Substitutions in a minibinder against an SMI1/KNR4 family protein

The target is an SMI1/KNR4 family protein, or one domain of it, with the sequence: MGLQVIKKKMSEFNLDIRLDKNINSHQVLKKFEDENSFDISDDYKEFLNLYGECWIEEDNVFFPVLEDNPLADNGNLRLGYFYGLNNNDANIIKLKEDLSEQMPDWIIPIADGDGGDQICLGVKGEAAGKVYFWDHELTNGVKDTFLVANSFSDFIQSLFIEETADEDDEDDGILSIELDDDLLNS

The starting binder is: SEEREEEIRRLLRRLRYLRRQMRRARRPIRALRRAGESGSPKARRLKRIYFWYSRKARRVIRELRALQ

Here is the predicted structure of the unmutated complex.
């Protein structure tokens, strides 16, 4: 049921999928669950099996947030890159380990948002299966997790593209990044 | 090979996206500076966003160089 909804929604997008067929996602995730006492929802496991590490090539992809928070723009947040299980910096398990000192133990990172904040899946207790937004800059005694969706399938179904002034955004072909001096010194 | 050329095209699309996000973050940072709020929590978060995208873009450039 939830997997069918996910497949239908994802077919609406142009996807850049990096799925290493040599990785047995179910086996890797089972081990991750057992080692941490996590309960990873089946709809997310199947998403990882089908899509892995991926991103939606249409830019300006957003999602509504059920629980209001100071970072939402009219109740919406931007979706970045979906993490996966490839051996790289977008690996869910490596990210959870790297963030473990700061991130609550009942969520795991599943995608990035703007600026390195994390879109997360609940994996313990009543949070299991729900999607959360985690803002690590609010961790010092301030509420830092906000409910996004009641399931991963609902989260995927909620994704939308906002059309904006993207036509002025042209590829200049330059293979370098110059940082603005005023941002470095401020 | 066609696999390498396809990977280069994917990385170039990714780089274009990352550069766009840097530009989108820059505008409100400069507005906050003009308002005398360059040290505010909002300005600090926007700068973090700007530099975070810049680091991702530099990584993509390194991958592109390795395919050349």
């Amino acid at each position: 049921m939830g997997l069918q909804v996910i497949k239908k929604k994802m077919s609406e997008f142009n996807l850049d999928i990096r799925l290493d067929k040599n990785i047995n996602s179910h086996q890797v995730l089972k081990k991750f669950e057992d080692e941490n006492s996590f309960d990873i929802s089946d709809d997310y496991k199947e998403f990882l099996n089908l899509y892995g590490e991926c991103w939606i090539e249409e830019d300006n992809v957003f999602f509504p947030v059920l629980e209001d928070n100071p970072l939402a723009d009219n109740g919406n947040l931007r979706l970045g890159y979906f993490y996966g299980l490839n051996n790289n910096d977008a690996n869910i398990i490596k990210l959870k380990e790297d963030l473990s000192e700061q991130m609550p133990d009942w969520i795991i990172p599943i995608a990035d948002g703007d600026g390195g904040d994390q879109i997360c899946l609940g994996v313990k207790g009543e949070a299991a299966g729900k999607v959360y937004f985690w803002d690590h800059e609010l961790t010092n005694g301030v509420k830092d997790t906000f409910l996004v969706a009641n399931s991963f399938s609902d989260f995927i179904q909620s994704l939308f593209i906002e059309e904006t002034a993207d036509e002025d955004d042209e590829d200049d072909g330059i293979l370098s990044i110059e940082l603005d001096d005023d941002l470095l010194n401020s | 090979s066609e696999e390498r050329e396809e990977e280069i095209r994917r990385l170039l699309r990714r780089l274009r996206y990352l550069r766009r996000q840097m530009r989108r973050a820059r505008r409100p940072i400069r507005a906050l500076r003009r308002a005398g709020e360059s040290g505010s929590p909002k300005a600090r978060r926007l700068k973090r966003i700007y530099f975070w995208y810049s680091r991702k873009a530099r990584r993509v450039i390194r991958e592109l160089r390795a395919l050349q």

Every structure and every effect on binding described here comes from computation, with no experiment behind it.

The first variant is R10->F/R13->Q/F51->R. In the binder's first helix, R10 forms a salt bridge with target D16 and R13 with target E57, while F51 in the second helix rests against target L179, L183 and L184. The combination is predicted to diminish binding. It yields no reliable bound structure, so the loss cannot be traced to a particular contact, and the starting design remains the running best.

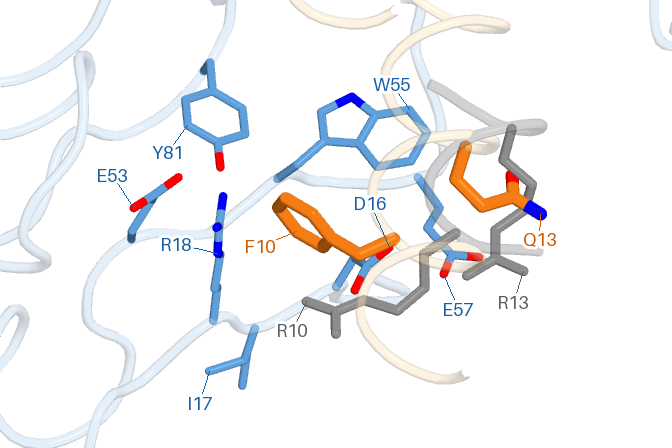
R10->F and R13->Q near target D16, R18 and E57, with old side chains in gray, new ones in orange and target residues in blue. The close-ups each come from a single predicted structure, whose polar contacts are dashed; the text follows the consensus of the predictions, so the two can differ.

R10->E/L15->Y/E63->K alters the same partner of target D16, along with first-helix L15, which grazes target I174, L175 and I177, and second-helix E63, which has no lasting contact. Predicted affinity falls. The model cannot place this binder with confidence. A glutamate facing target D16 could turn attraction into repulsion, though the other substitutions may contribute.

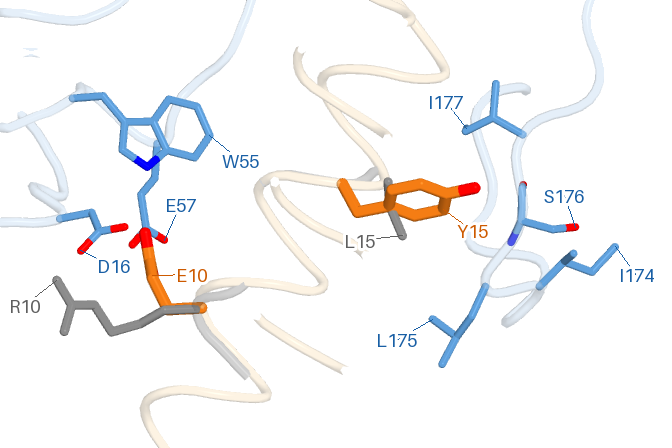
R10->E and L15->Y, laid onto the earlier design's pose, with target D16 and I174 to I177.

R13->A/Q21->M/M22->A changes first-helix residues that meet target E57, R78 and I177, respectively. This is a poorer predicted binder, and its position on the target is uncertain. The alanines remove a charged partner and a hydrophobic one, and either loss might matter.

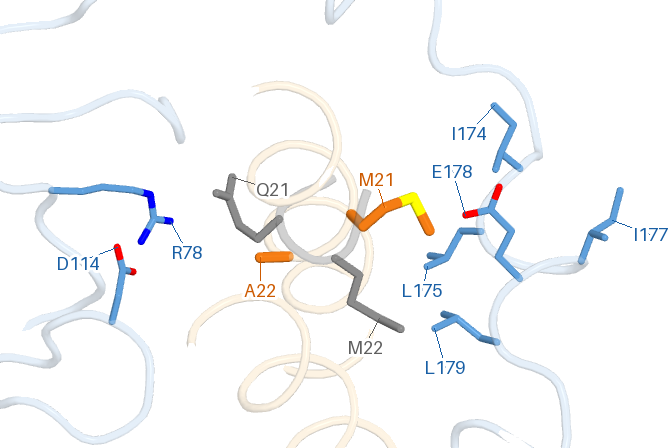
Q21->M and M22->A with target R78 and I177.

R13->Q on its own replaces the arginine that lies against target E57 and pairs with its charge. The substitution is computed to be unfavorable, again without a dependable pose. Glutamine is polar but uncharged, which suggests that the starting interface leans on this salt bridge. R13->Q could also be enough to account for the first variant's result.

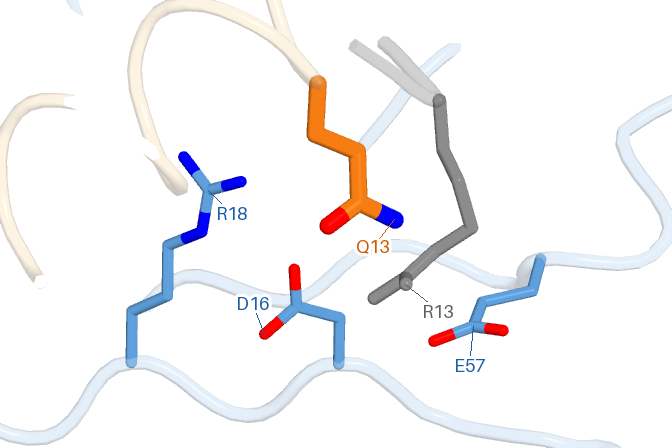
R13->Q with target D16, R18 and E57.

In R24->M/Y53->Q, first-helix R24 begins hydrogen bonded to target N60, close to the like-charged target R78, and second-helix Y53 is hydrogen bonded to target D114. The pair is predicted to diminish binding. No trustworthy complex emerges to show which of these interactions is missed.

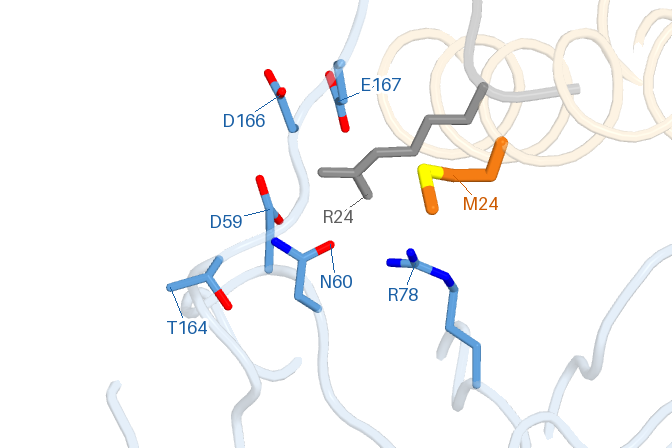
R24->M with target D59, N60 and R78.

R14->K/R16->K exchanges two first-helix arginines, R14 lying on target W55 and R16 just reaching target D171. Predicted affinity is essentially unchanged, and the starting design is kept. K14 only brushes target W55 and Y81, while K16 stays marginal. Both preserve the charge, and neither arginine seems essential here.

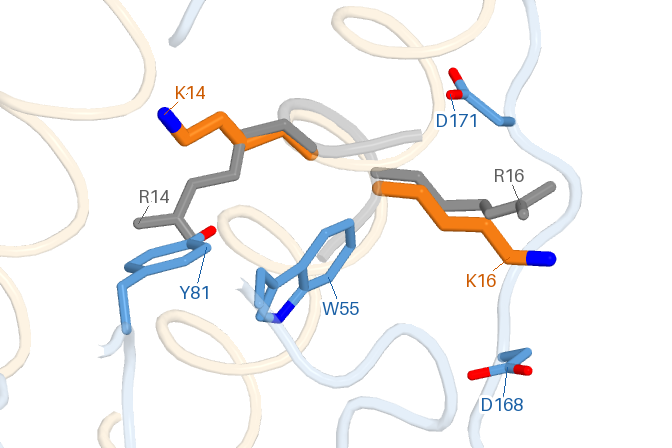
R14->K and R16->K with target W55, Y81 and D171.

R14->V/R26->I again changes the neighbor of target W55, together with R26, which forms a salt bridge from the first helix to target D180. The variant is computed to be neutral and is not carried forward. V14 scarcely reaches the tryptophan, and I26 sits against target D180 and L183. Hydrophobic contact may make up for the lost ion pair.

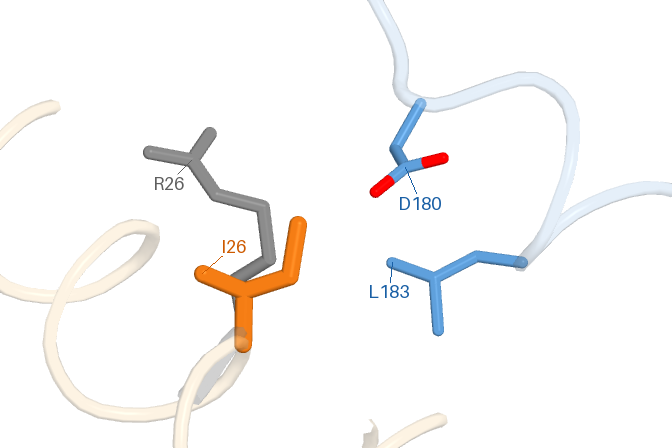
R26->I with target D180 and L183.

R10->F/A31->K/I49->K/F51->R revisits the binder residues facing target D16 and the target's C-terminal leucines. It also changes A31, a first-helix residue with no steady partner, and I49, which touches target D114 from the second helix. The set is predicted to boost binding and becomes the running best. K49 forms a salt bridge with target D114 and touches target G115. F10 lies against target D16 and R18, R51 keeps only target L184, and K31 stays clear of the target. Giving an aspartate a positive partner is a plausible gain, as is removing the repulsion between binder R10 and target R18, but no substitution is isolated. Evidently R10->F and F51->R, both in the first variant, can be accommodated.

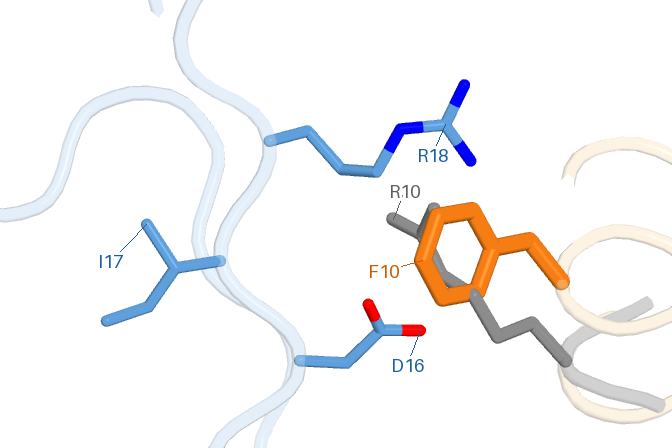
R10->F with target D16, I17 and R18.

E7->A/L15->V/R26->I/R27->Q lies wholly in the first helix. E7 and R26 form salt bridges with target R18 and D180, while L15 skims target I174 and L175, and R27 skims target E167. Predicted affinity holds level, so the running best stays. A7 barely reaches target R18, and the other new residues make no steady contact. These salt bridges appear dispensable in this setting.

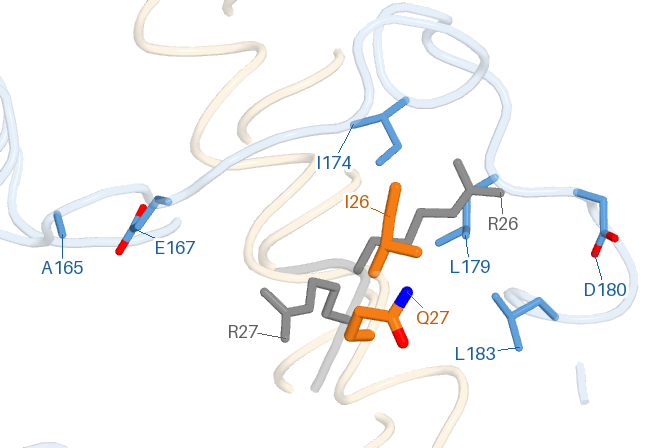
R26->I and R27->Q with target E167, D180 and L183.

Next is R20->H/Q21->S/S38->N/R48->N. First-helix R20 and Q21 both engage target D59, S38 in the binder's loop grazes target S186, and second-helix R48 pairs with target E137. The variant is an equally good predicted binder and is not adopted. H20, S21 and N48 hydrogen bond to target D59, R78 and E137, respectively, while N38 remains peripheral. Neutral polar groups may be adequate stand-ins for the charges here.

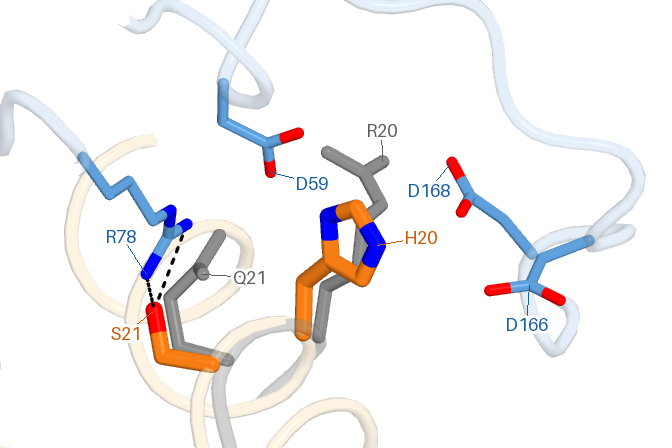
R20->H and Q21->S with target D59 and R78.

R24->K/R65->M changes an arginine that now lies against target R78 and binds both the side chain and backbone of target D59, plus second-helix R65, which only grazes target L175. Predicted affinity falls, and the pair is dropped. K24 forms salt bridges with target D59 and D166 and a hydrogen bond with target N60, but loses the backbone bond and the packing on target R78. M65 has no steady partner, and binder Y53 loses contacts with target D112 and D114. Arginine's broad, flat tip may fit position 24 better, although the lysine is not tested alone.

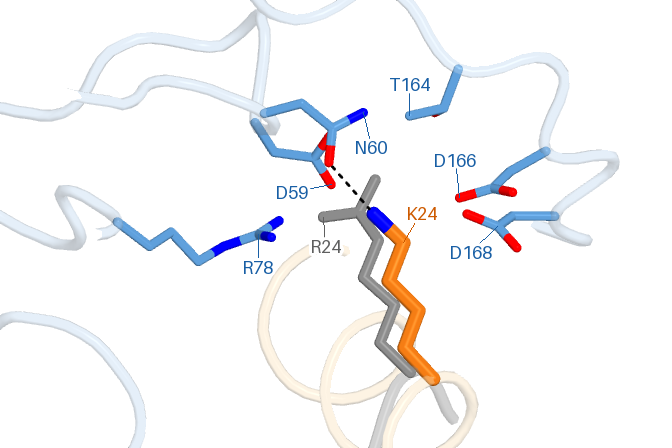
R24->K with target D59, N60, R78 and D166.

R13->Q returns by itself, in a running best where R13 pairs with target D16. This time it is computed to be neutral, and the arginine is retained. Q13 hydrogen bonds to target D16 and E57. The substitutions adopted since the start may hold the binder well enough to make this charge optional.

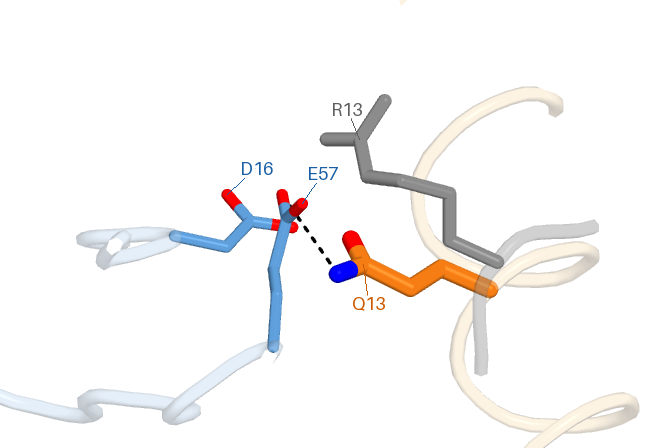
R13->Q with target D16 and E57.

R14->Y replaces an arginine that rests on target W55 and pairs with target E53, close to the positive target R18. The variant is a better predicted binder and becomes the running best. Y14 packs against target W55 and Y81, and binder F10 gains contact with both rings as well as target I17. An aromatic cluster is the likely benefit, which would fit the lack of gain in the variants with lysine or valine here, whose side chains hardly reach that surface.

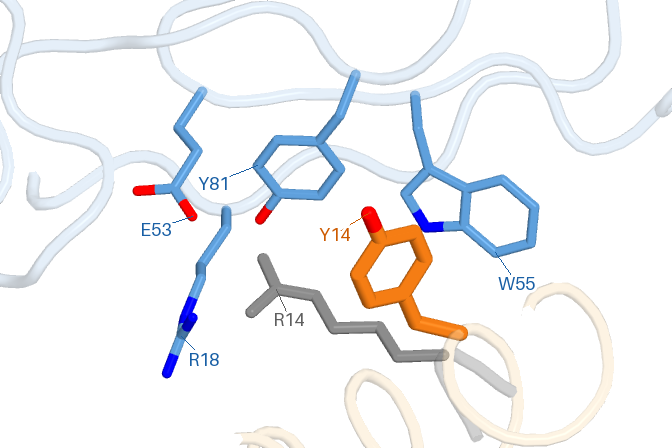
R14->Y with target R18, E53, W55 and Y81.

In R24->K/S38->T/R48->E/K49->W, binder R24 starts out paired with target D59 and D166, and S38 is at the fringe of target S186. R48 forms salt bridges with target D117, D135 and E137, and K49 with target D114. Predicted affinity falls sharply, and the running best stands. E48 puts a negative charge beside target E137, and W49 touches target R78, D114 and G115 but cannot form an ion pair. K24 keeps its bridge to target D59, and T38 touches target S186. Spoiling the charge match with this acidic patch probably explains much of the drop. Since the variant with asparagine at 48 was neutral, repulsion may matter more there than the missing arginine.

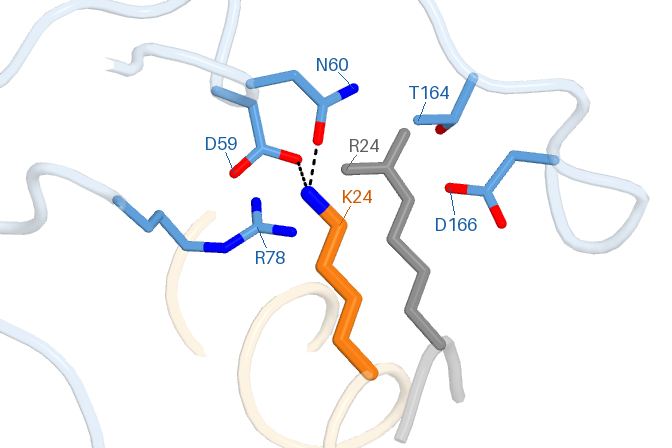
R24->K with target D59, N60, R78 and D166.

E7->M/R13->Q replaces the binder glutamate paired with target R18 and the arginine now paired with target D16 and E57. Together they are predicted to boost binding, and both enter the running best. The binder shifts on the target. M7 packs against target N88, and Q13 lies against target D16 and R18 while hydrogen bonding to target Y81. Binder E6 takes over the bridge to target R18, and F10 moves toward target E53 and N88. R13->Q alone gave no gain in earlier backgrounds, so the benefit may come from the methionine or from the pair allowing a new fit.

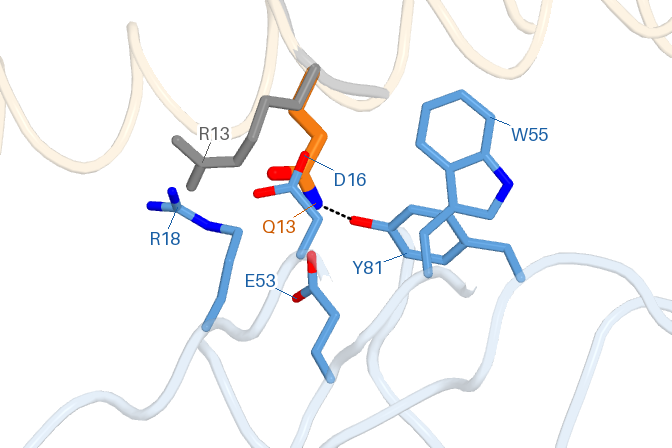
R13->Q with target D16, R18, W55 and Y81, the old binder laid onto the new pose.

R20->K/R59->E/E63->R involves both helices. Binder R20 touches target W55 and D59 and hydrogen bonds to the backbone of target E57. In the second helix, R59 barely reaches target D89, while E63 sits near that same negative charge. The set is computed to be favorable and is carried forward. R63 forms a salt bridge with target D89, and E59 has no steady contact. K20 keeps the interactions with target W55 and E57 and adds a salt bridge with target D59. Turning repulsion into attraction at 63 is a likely reason, though the lysine may share the credit.

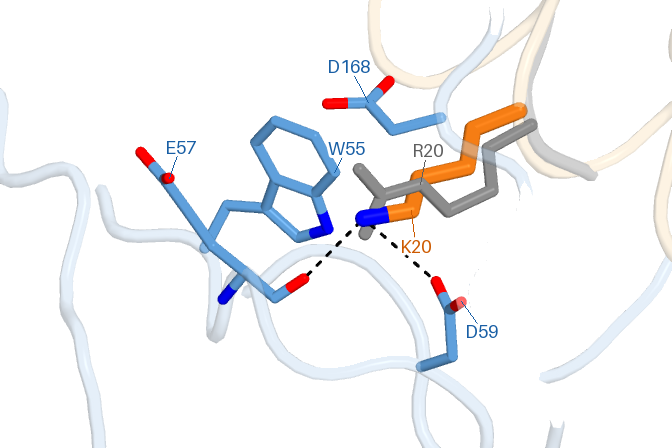
R20->K with target W55, E57 and D59.

This design is the best overall, a far better predicted binder than the start, with a confidently modelled interface. It carries E7->M/R10->F/R13->Q/R14->Y/R20->K/A31->K/I49->K/F51->R/R59->E/E63->R, and its sequence is: SEEREEMIRFLLQYLRYLRKQMRRARRPIRKLRRAGESGSPKARRLKRKYRWYSRKAREVIRRLRALQ

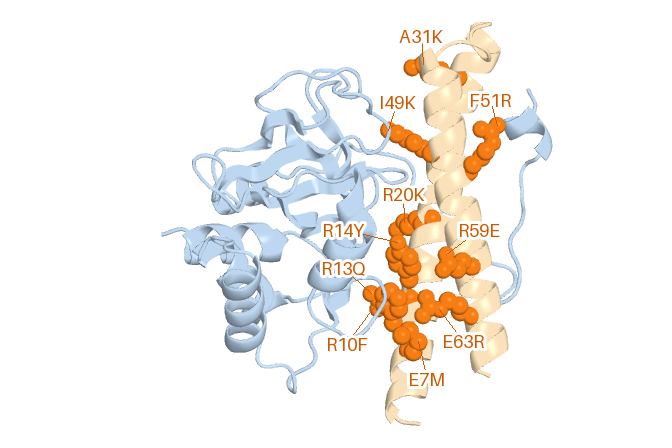
The final complex, with the target in pale blue, the binder in pale orange and side chains that differ from the start as orange spheres.

The predictions favor aromatic residues on the binder's first helix, where Y14 and Y17 cover the surface around target W55 and Y81, with F10 and M7 beside target N88. Tyrosine at 14 is the only gain isolated to a single substitution. Position 13 takes glutamine in the final fit but prefers arginine in the starting one, so a substitution is worth retesting when its surroundings change.

Opposite the target's acidic residues, the predictions favor positive side chains: binder K20 at target D59, R45 and R48 at target E137, K49 at target D114, and R63 at target D89. Binder W52 and Y53 lie over target G115, while M22, I29, Y50 and I61 supply hydrophobic contact along target I177 to L184, though none of these is tested alone.

The predictions argue against acidic side chains facing target D16, D89 or E137, and against giving up the charge at binder position 49. Every variant that replaces binder R24 is also a poorer predicted binder. Each of these cautions rests on combined substitutions, so they are best treated as leads to test one at a time.